# Mutations in an antibody Fv modelled against an Aeribacillus YlbE-like protein

The target was a YlbE-like protein from Aeribacillus.

Target sequence: MRKDLYLYIQQNPLLKQYIREKPYWYRTLTRHPEFLEKMEISMANDYYLTLPHKIEKFSNSIQMMSMMLAMLQAFREN

Starting Fv, with heavy (HC) and light (LC) chains each numbered sequentially: VH: EVKLVESEGGLVQPGSSMKFSCTASGFVFFLAYMAWVRQVPGKGLEWVANINADGNETDYLDSLKSRFIISRDNAKNILYLQMSSLKSEDTATYYCARIMYNGAFKYWGQGTTLTVSS VL: DIVMTQSQKFMSTSVGDRVSVTCKASQNIDDELAWYQQKPGQSPKALIYSASTRYSGVPDRFTGSGSGTDFTLTINNVQSEDLAYFCQQTYSLPYTFGGGTKLEIK

The two are predicted to dock like this:
């Protein structure tokens, strides 16, 4: 994977977690870095089914950040 | 379809302040690094500022750093540019853009024109 | 700052021609160069990144080449529109652009 693309993914906790859950994206982005936006959309859709039900009900950005932090803490304990 | 729509521009006097907003759709905005780029008549394109996904890291053209502030609201999918102490050399068309991990500006708004004239 | 130079401000051409737009960096930037197209009164459109890689949806008549300091955008089958082309270095801050090259269609 290109170093700049790798750093971009690693600097975003949700992308970092998503690629660890779905490691085939690591191989895909090594061959086809142009698929990054496809992975971003895929992540948003997958997390939308589990997380954005709550985000859509909470249009407040503070609530959204709290939900993201709680989700990150839950994954860290795995 | 990606869309970036800048707020209306205007004519202001030197020393004034102005704030542009840019409404984004068609991509995952809270993951995106965003930028402002301006097009100065006679001088071409000039990078203004970058902001990372969560807004805690910003970069500015050195000459603008004391007067311009880039910010974002990820809940509303809006990018901002706050400009203060405006000068005649700030006259330009300002573009909202998504800057990719490789430093290239992949998506551009329609542009909004600022004129600073006495 | 890295200075990007497009020495040809204007190029006369005809529909169907092949033209080459050049861009020179003041220092080595490896392959870290992007190309943009701009129509009069419109915003830039991204064509190429990493010197030679087209974005999805960009016609293959646009070809980027070069590395180091000397870069070329080759446009096959030039269309009937007056268009400008800009290069940008993506190597380091501040990101800088070439002055642009405008095609004048006969």
């Amino acid at each position: 994977m290109r170093k700049d693309l790798y750093l971009y993914i690693q600097q975003n906790p949700l992308l970092k977690q998503y690629i660890r859950e779905k490691p085939y994206w690591y191989r895909t982005l090594t061959r086809h870095p142009e698929f990054l936006e496809k992975m971003e959309i895929s992540m948003a859709n997958d997390y939308y089914l589990t997380l954005p039900h709550k985000i859509e009900k909470f249009s407040n950005s503070i609530q959204m950040m709290s939900m993201m932090l709680a989700m990150l803490q839950a994954f860290r304990e795995n | 379809e990606v869309k970036l729509v800048e707020s209306e521009g205007g004519l202001v006097q030197p020393g004034s302040s102005m704030k542009f907003s840019c409404t984004a759709s068609g991509f995952v905005f809270f993951l995106a690094y965003m930028a402002w780029v301006r097009q100065v008549p006679g001088k071409g394109l000039e990078w203004v500022a970058n902001i990372n996904a969560d807004g805690n890291e910003t970069d500015y053209l050195d000459s603008l750093k004391s007067r311009f502030i880039i910010s974002r609201d990820n809940a509303k999918n809006i990018l901002y540019l706050q400009m203060s102490s405006l000068k005649s050399e700030d006259t330009a068309t300002y573009y909202c853009a998504r800057i990719m991990y490789n430093g290239a500006f992949k998506y551009w708004g329609q542009g909004t024109t600022l004129t600073v004239s006495s | 700052d890295i200075v990007m130079t497009q020495s040809q401000k204007f190029m006369s051409t005809s529909v169907g021609d092949r033209v080459s737009v050049t861009c020179k960096a003041s220092q080595n930037i490896d392959d870290e160069l992007a190309w943009y197209q701009q129509k009069p009164g419109q915003s830039p459109k991204a064509l190429i990144y990493s010197a030679s890689t087209r974005y999805s949806g960009v016609p293959d008549r646009f070809t980027g080449s070069g590395s180091g300091t000397d870069f070329t955008l080759t446009i096959n089958n030039v269309q009937s529109e007056d268009l400008a082309y800009f290069c940008q270095q993506t190597y380091s801050l501040p990101y800088t652009f070439g002055g642009g090259t405008k095609l004048e269609i006969k």

All structures and effects on binding were predicted by computer, and none was measured.

## CDR-H1 and the middle of CDR-H3

In round 1, HC Phe30→Tyr/Asn102→Tyr was predicted to be beneficial and became the working design. In CDR-H1, Phe30 had rested against target Leu14 and Met43; in a shifted pose, Tyr30 lay against Met43, Met71 and Ala74. Position 102 in CDR-H3 only grazed target Arg2 and Asp4 with either side chain, and LC Ser50 lost its hydrogen bond to Arg2. The new hydrophobic packing may have helped, but the two mutations were not separated.

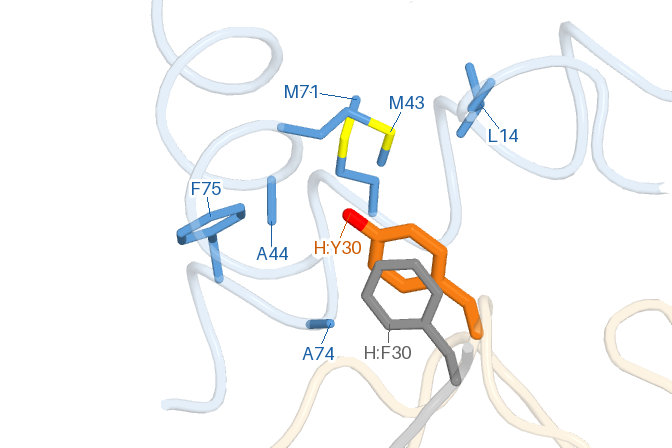
HC Phe30→Tyr, with the old side chain in gray, the new one in orange, and target residues including Leu14, Met43, Met71 and Ala74 in blue. Here and below, any dashes link polar atoms that lie close in one sampled model; the discussion ignores those that don't recur across predictions.

Round 2 introduced HC Tyr33→Ile, which left predicted binding essentially unchanged. Isoleucine kept the tyrosine's packing against target Tyr8 but could not form its hydrogen bond to Gln11, while HC Tyr30 picked up target Leu14. The bond to Gln11 thus appeared dispensable. The working design kept Tyr33.

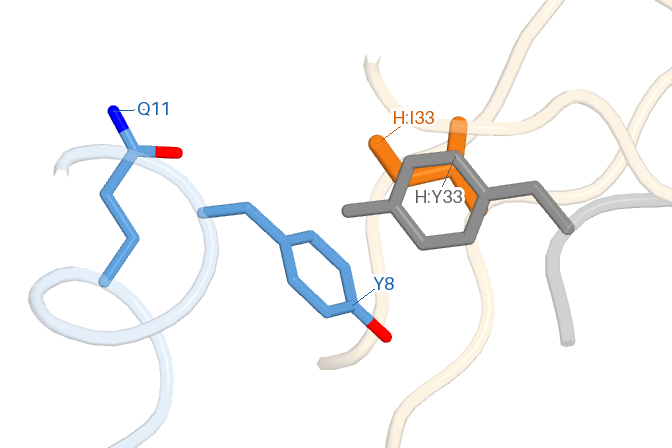
HC Tyr33→Ile beside target Tyr8 and Gln11.

HC Met100→Gln, in round 3, was predicted to be strongly deleterious and was discarded. The CDR-H3 methionine had packed against target Glu37, whereas the variant could not be placed reliably on the target. A flexible nonpolar side chain may suit the hydrocarbon stem of that glutamate better than a polar amide of similar length.

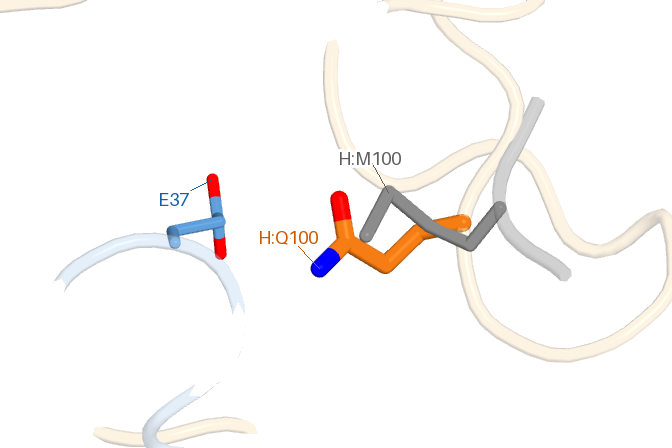
HC Met100→Gln near target Glu37, with the variant overlaid on the earlier design's pose.

With HC Tyr101→Ser/Tyr102→Arg in round 4, predicted binding fell sharply, and the pair was dropped. Tyr101 had nestled among target Asp4, Leu5, Tyr8 and Leu36, while Tyr102 merely brushed Arg2 and Asp4. No dependable binding mode emerged for the variant. Removal of the well-packed ring was the likelier cause, although this round could not exclude an effect of the arginine.

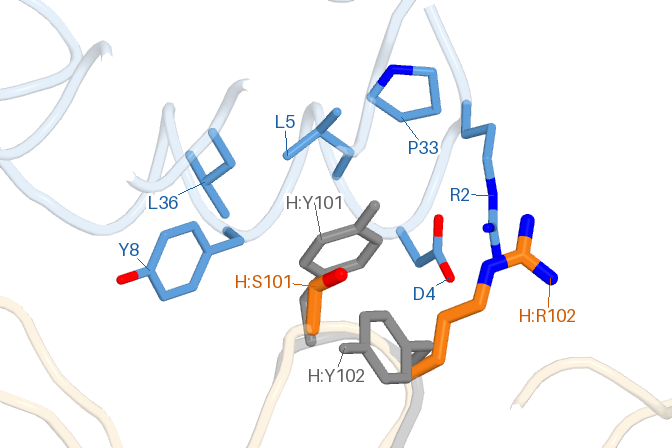
HC Tyr101→Ser/Tyr102→Arg overlaid on the earlier design's pose, with target Arg2, Asp4, Leu5, Tyr8, Pro33 and Leu36.

Round 5 tested HC Tyr33→Asn, and predicted binding was improved. The small amide gave up the hydrogen bond to target Gln11 and made only glancing contact with Tyr8, so the contacts did not explain the gain. Less bulk here may have let the surrounding loops settle more comfortably. Asn33 joined the working design.

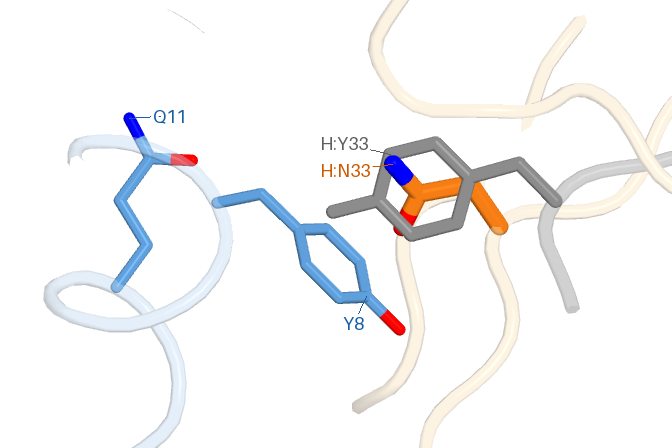
HC Tyr33→Asn beside target Tyr8 and Gln11.

## The Glu37 patch and CDR-H1

In round 6, HC Tyr107→His greatly reduced predicted binding and was not kept. This CDR-H3 tyrosine had both packed against target Glu37 and hydrogen-bonded to it, but the shorter histidine scarcely reached it. HC Met100 also lost its packing on Glu37, and HC Arg98 gained packing there while losing its hydrogen bond to target Tyr8. Tyr107 therefore seemed to help position its neighbours.

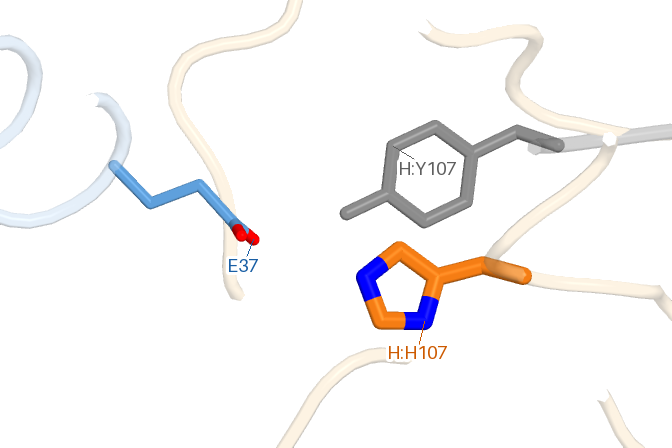
HC Tyr107→His beside target Glu37.

The round 7 mutation, HC Phe27→Leu, was predicted to be neutral. Neither side chain at this CDR-H1 position touched the target consistently, which fitted the tolerance of one hydrophobic residue for another. The salt bridge from HC Arg98 to target Glu37 disappeared without an evident penalty. Phe27 stayed in the working design.

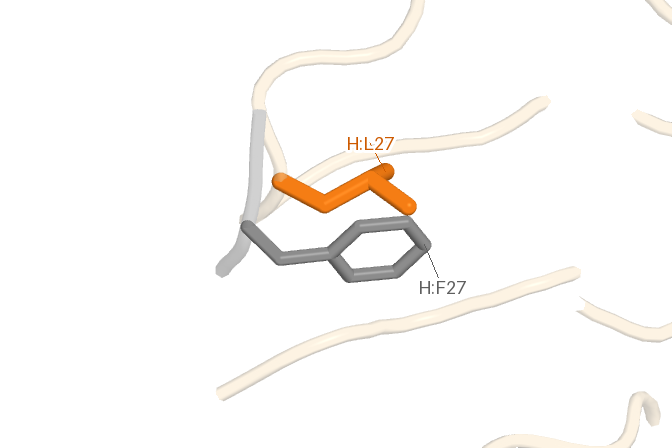
HC Phe27→Leu, with no target residue near enough to be drawn.

Round 8 combined HC Tyr30→Phe/Asn33→Asp, and predicted binding was much reduced. In the working design, Tyr30 lay against target Leu14 and Met43; in the altered pose, Phe30 kept these and added Met68 and Leu72. Asp33 lost even the light contact with target Tyr8. A negative charge may have been unwelcome facing this largely acidic site, but its effect could not be distinguished from that of the reversion at position 30. Both mutations were set aside.

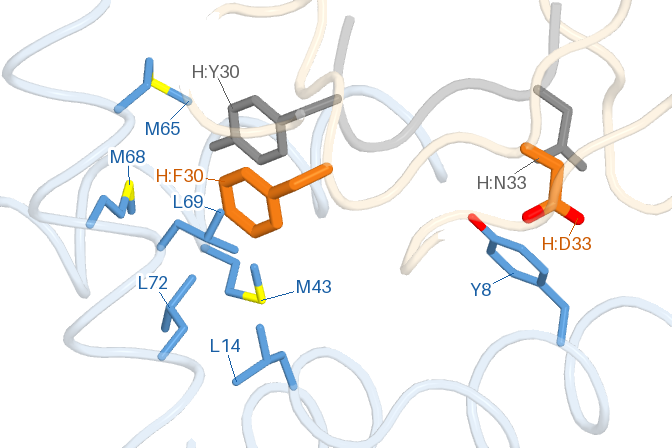
HC Tyr30→Phe/Asn33→Asp among target residues including Tyr8, Leu14, Met43, Met68 and Leu72.

## CDR-H3 and its neighbouring loops

HC Tyr101→Ser was made alone in round 9 and was predicted to be highly deleterious. In place of a ring packed against target Asp4, Leu5, Tyr8 and Leu36, it left a small polar side chain, and the complex could not be modelled with confidence. This mutation was thus sufficient for a loss like that of round 4, and it was rejected.

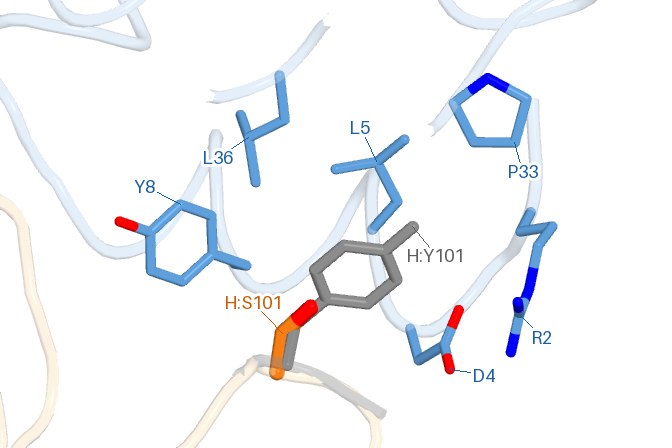
HC Tyr101→Ser overlaid on the earlier design's pose, near target Asp4, Leu5, Tyr8 and Leu36.

In round 10, HC Tyr102→Trp lowered predicted binding substantially. The tyrosine's slight contacts with target Arg2 and Asp4 gave way to no persistent contact, and the pose changed. Such marginal contacts hardly accounted for so large an effect; the bulkier indole may instead have disturbed the loop or its approach to the target. Tyr102 was retained.

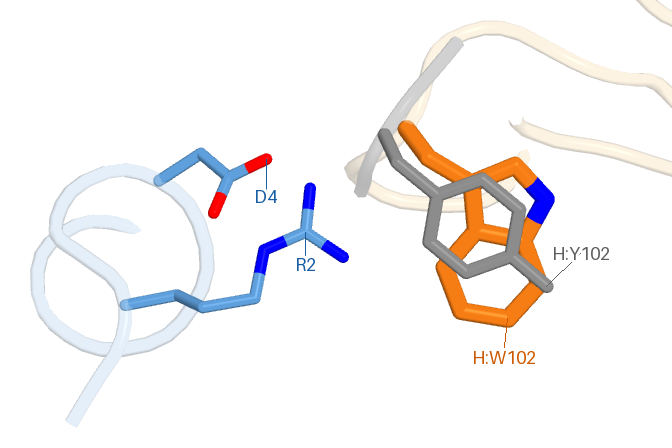
HC Tyr102→Trp with target Arg2 and Asp4.

Round 11 paired HC Tyr101→Met/LC Ser50→Gly, a combination predicted to be strongly deleterious and not carried forward. The packing of Tyr101 against target Asp4, Leu5, Tyr8 and Leu36 and the faint contact of Ser50, in CDR-L2, with Arg2 gave way to an uncertain placement. Methionine is hydrophobic but lacks a flat, rigid face, which may have mattered, as may the flexibility added by glycine.

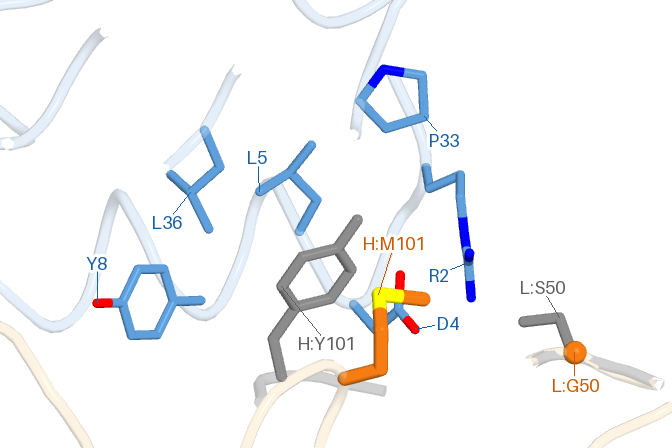
HC Tyr101→Met/LC Ser50→Gly overlaid on the earlier design's pose, with target residues including Arg2, Leu5, Tyr8 and Leu36.

Predicted binding dropped markedly with HC Tyr107→Lys in round 12. Although lysine could in principle pair with target Glu37, it made no stable target contact, so the tyrosine's packing and hydrogen bond went unreplaced. As with histidine, HC Arg98 lost its bond to target Tyr8. The position appeared to need tyrosine's shape and reach more than a complementary charge, and it kept that residue.

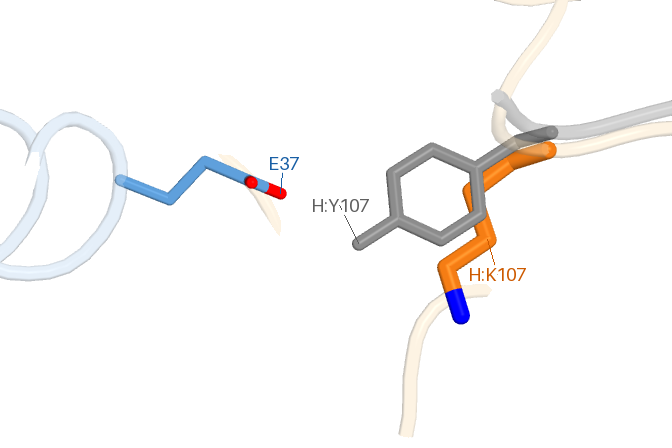
HC Tyr107→Lys with target Glu37.

For round 13, HC Val28→Phe/Tyr101→Phe was predicted to be severely deleterious. In CDR-H1, Phe28 met the same target residues as valine, namely Glu40, Ile41 and Ala44. Phe101 kept the tyrosine's partners and added Pro33, while HC Arg98 lost its salt bridge to Glu37. These changes explained little, since that bridge had vanished without apparent cost in round 7. Crowding at position 28 or the missing hydroxyl at 101 could have been responsible, and neither mutation was adopted.

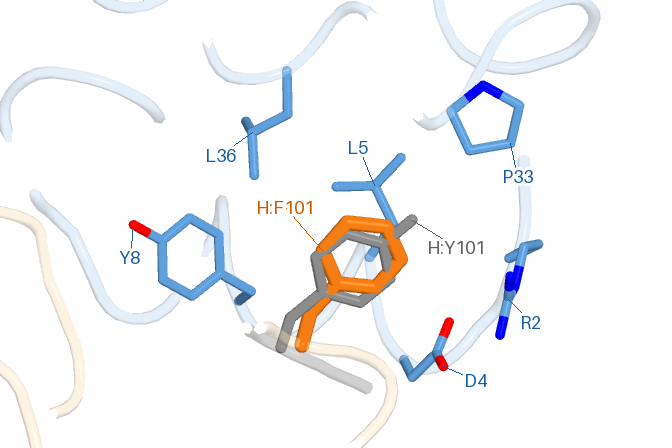
HC Tyr101→Phe among target Arg2, Asp4, Leu5, Tyr8, Pro33 and Leu36.

## Around target Tyr8 and Glu37

Round 14 introduced HC Leu31→Val, which was predicted to be beneficial and entered the working design. Like leucine, the CDR-H1 valine hydrogen-bonded through its backbone to target Tyr8 and packed against Asn12, Leu15 and Glu40, but it no longer reached Met43. No added contact accounted for the improvement. The shorter, β-branched side chain may simply have fitted the space with less strain.

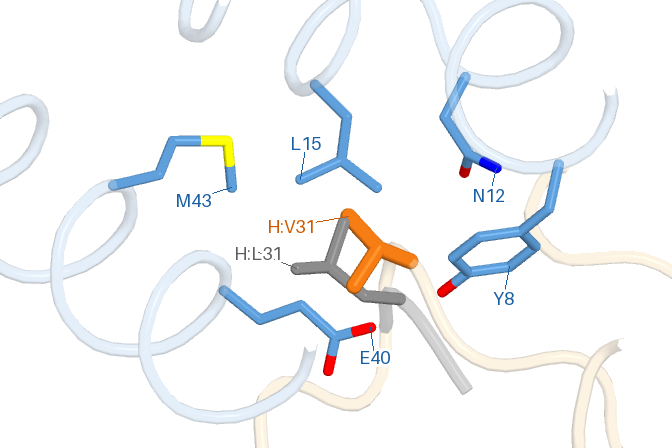
HC Leu31→Val among target Tyr8, Asn12, Leu15, Glu40 and Met43.

With HC Tyr101→Asn in round 15, predicted binding was greatly reduced, and the mutation was discarded. The variant had no well-defined position on the target. Like serine, asparagine was probably too small and polar to replace the ring against target Asp4, Leu5, Tyr8 and Leu36.

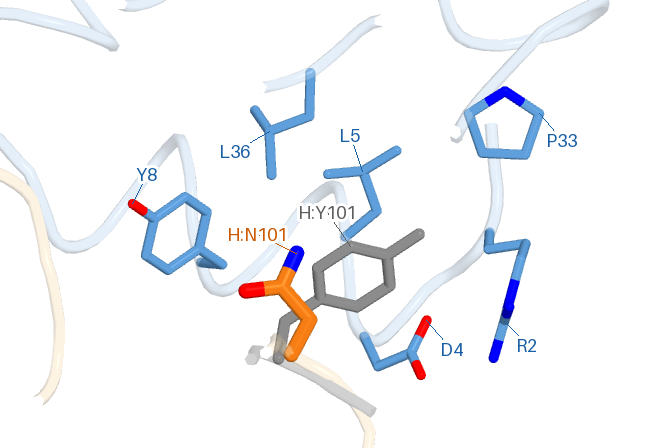
HC Tyr101→Asn overlaid on the earlier design's pose, near target Asp4, Leu5, Tyr8 and Leu36.

HC Tyr101→Ile, tested in round 16, was predicted to be strongly deleterious. Isoleucine still packed against target Asp4, Leu5 and Tyr8 but lost Leu36. Hydrophobicity alone thus seemed insufficient, and the length and flat face of tyrosine may have been needed to span the patch. The working design was unaltered.

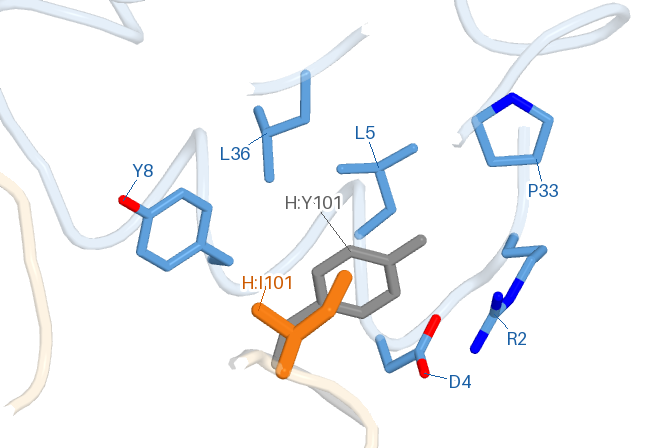
HC Tyr101→Ile among target residues including Asp4, Leu5, Tyr8 and Leu36.

In round 17, HC Val28→Ile/Tyr101→Arg caused a large fall in predicted binding and was rejected. Val28 had lain against target Glu40, Ile41 and Ala44, and Tyr101 against Asp4, Leu5, Tyr8 and Leu36, but the variant yielded no trustworthy complex. Earlier results at position 101 suggested that a charged, flexible arginine was a poor substitute for the ring, although Ile28 was not assessed separately.

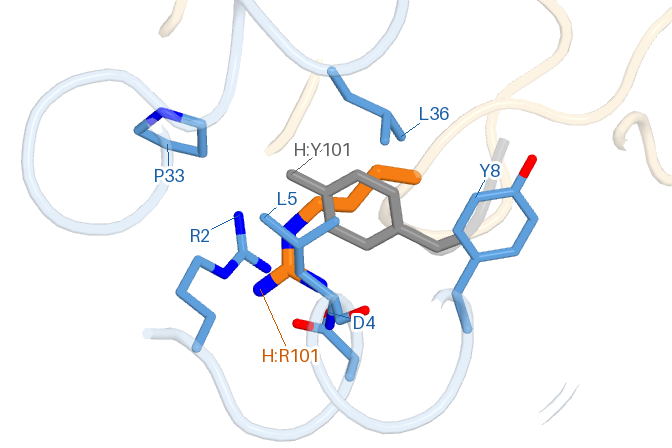
HC Tyr101→Arg overlaid on the earlier design's pose, near target Asp4, Leu5, Tyr8 and Leu36.

Round 18 made HC Lys106→Glu, and predicted binding was sharply reduced. The CDR-H3 lysine had packed against target Glu37 and formed a salt bridge with it, whereas glutamate held no lasting target contact. The pose moved, and HC Met100 also parted from Glu37. Replacing attraction with repulsion between like charges was the probable cause, and Lys106 was retained.

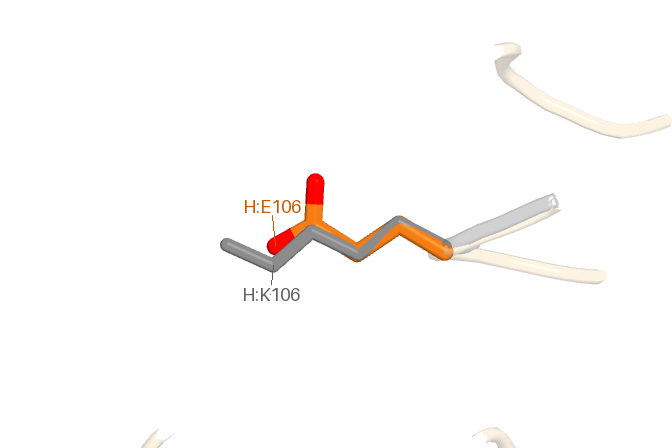
HC Lys106→Glu, with the old binder overlaid on the new pose and no target residue close enough to be drawn.

## The complete interface

The best design was that of round 14, carrying HC Phe30→Tyr/Leu31→Val/Tyr33→Asn/Asn102→Tyr. Its predicted binding was far better than that of the starting Fv, and its interface was modelled with confidence.

Final sequence: VH: EVKLVESEGGLVQPGSSMKFSCTASGFVFYVANMAWVRQVPGKGLEWVANINADGNETDYLDSLKSRFIISRDNAKNILYLQMSSLKSEDTATYYCARIMYYGAFKYWGQGTTLTVSS VL: DIVMTQSQKFMSTSVGDRVSVTCKASQNIDDELAWYQQKPGQSPKALIYSASTRYSGVPDRFTGSGSGTDFTLTINNVQSEDLAYFCQQTYSLPYTFGGGTKLEIK

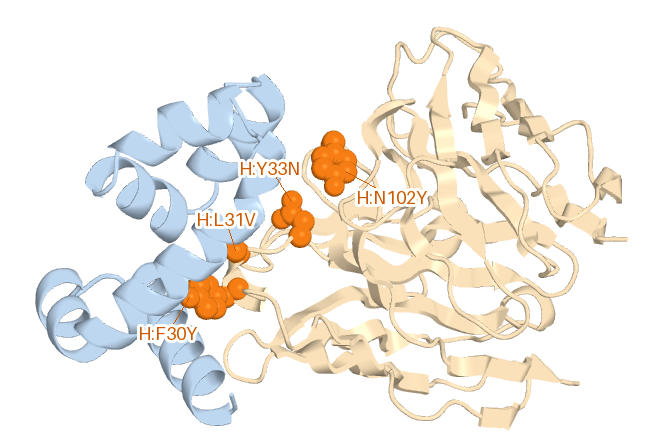
The whole final complex, with the target in pale blue, the binder in pale orange, and side chains that differ from the start as orange spheres.

The heavy chain carried the modelled interface across a mostly helical target surface. In CDR-H3, the predictions favored tyrosine at HC 101, spanning target Asp4, Leu5, Tyr8 and Leu36. Around target Glu37 they favored nonpolar methionine at HC 100, positively charged lysine at HC 106, and tyrosine at HC 107 for both packing and hydrogen bonding. HC Arg98, which was never varied, formed salt bridges with target Glu37 and Glu40 and hydrogen-bonded to Tyr8. Further contacts, also untested, joined HC Asp54 to target Gln63 and framework HC Ala75 to target Gln73.

In CDR-H1, the predictions favored a compact hydrophobic valine at HC 31 and a small, uncharged asparagine at HC 33. The best design also held Val28 against target Glu40, Ile41 and Ala44, and the aromatic Tyr30 against Leu14, Met43 and Met71, though neither position was varied alone.

The predictions argued against small polar or aliphatic replacements for HC Tyr101, glutamine at 100, tryptophan at 102, a negative charge at 106, and histidine or lysine at 107. Aspartate at 33, larger residues at 28, and phenylalanine, methionine or arginine at 101 were suspect, but appeared only in paired mutations. Overall, the predictions favored preserving the aromatic and basic residues of CDR-H3 while trimming bulk at HC 31 and 33.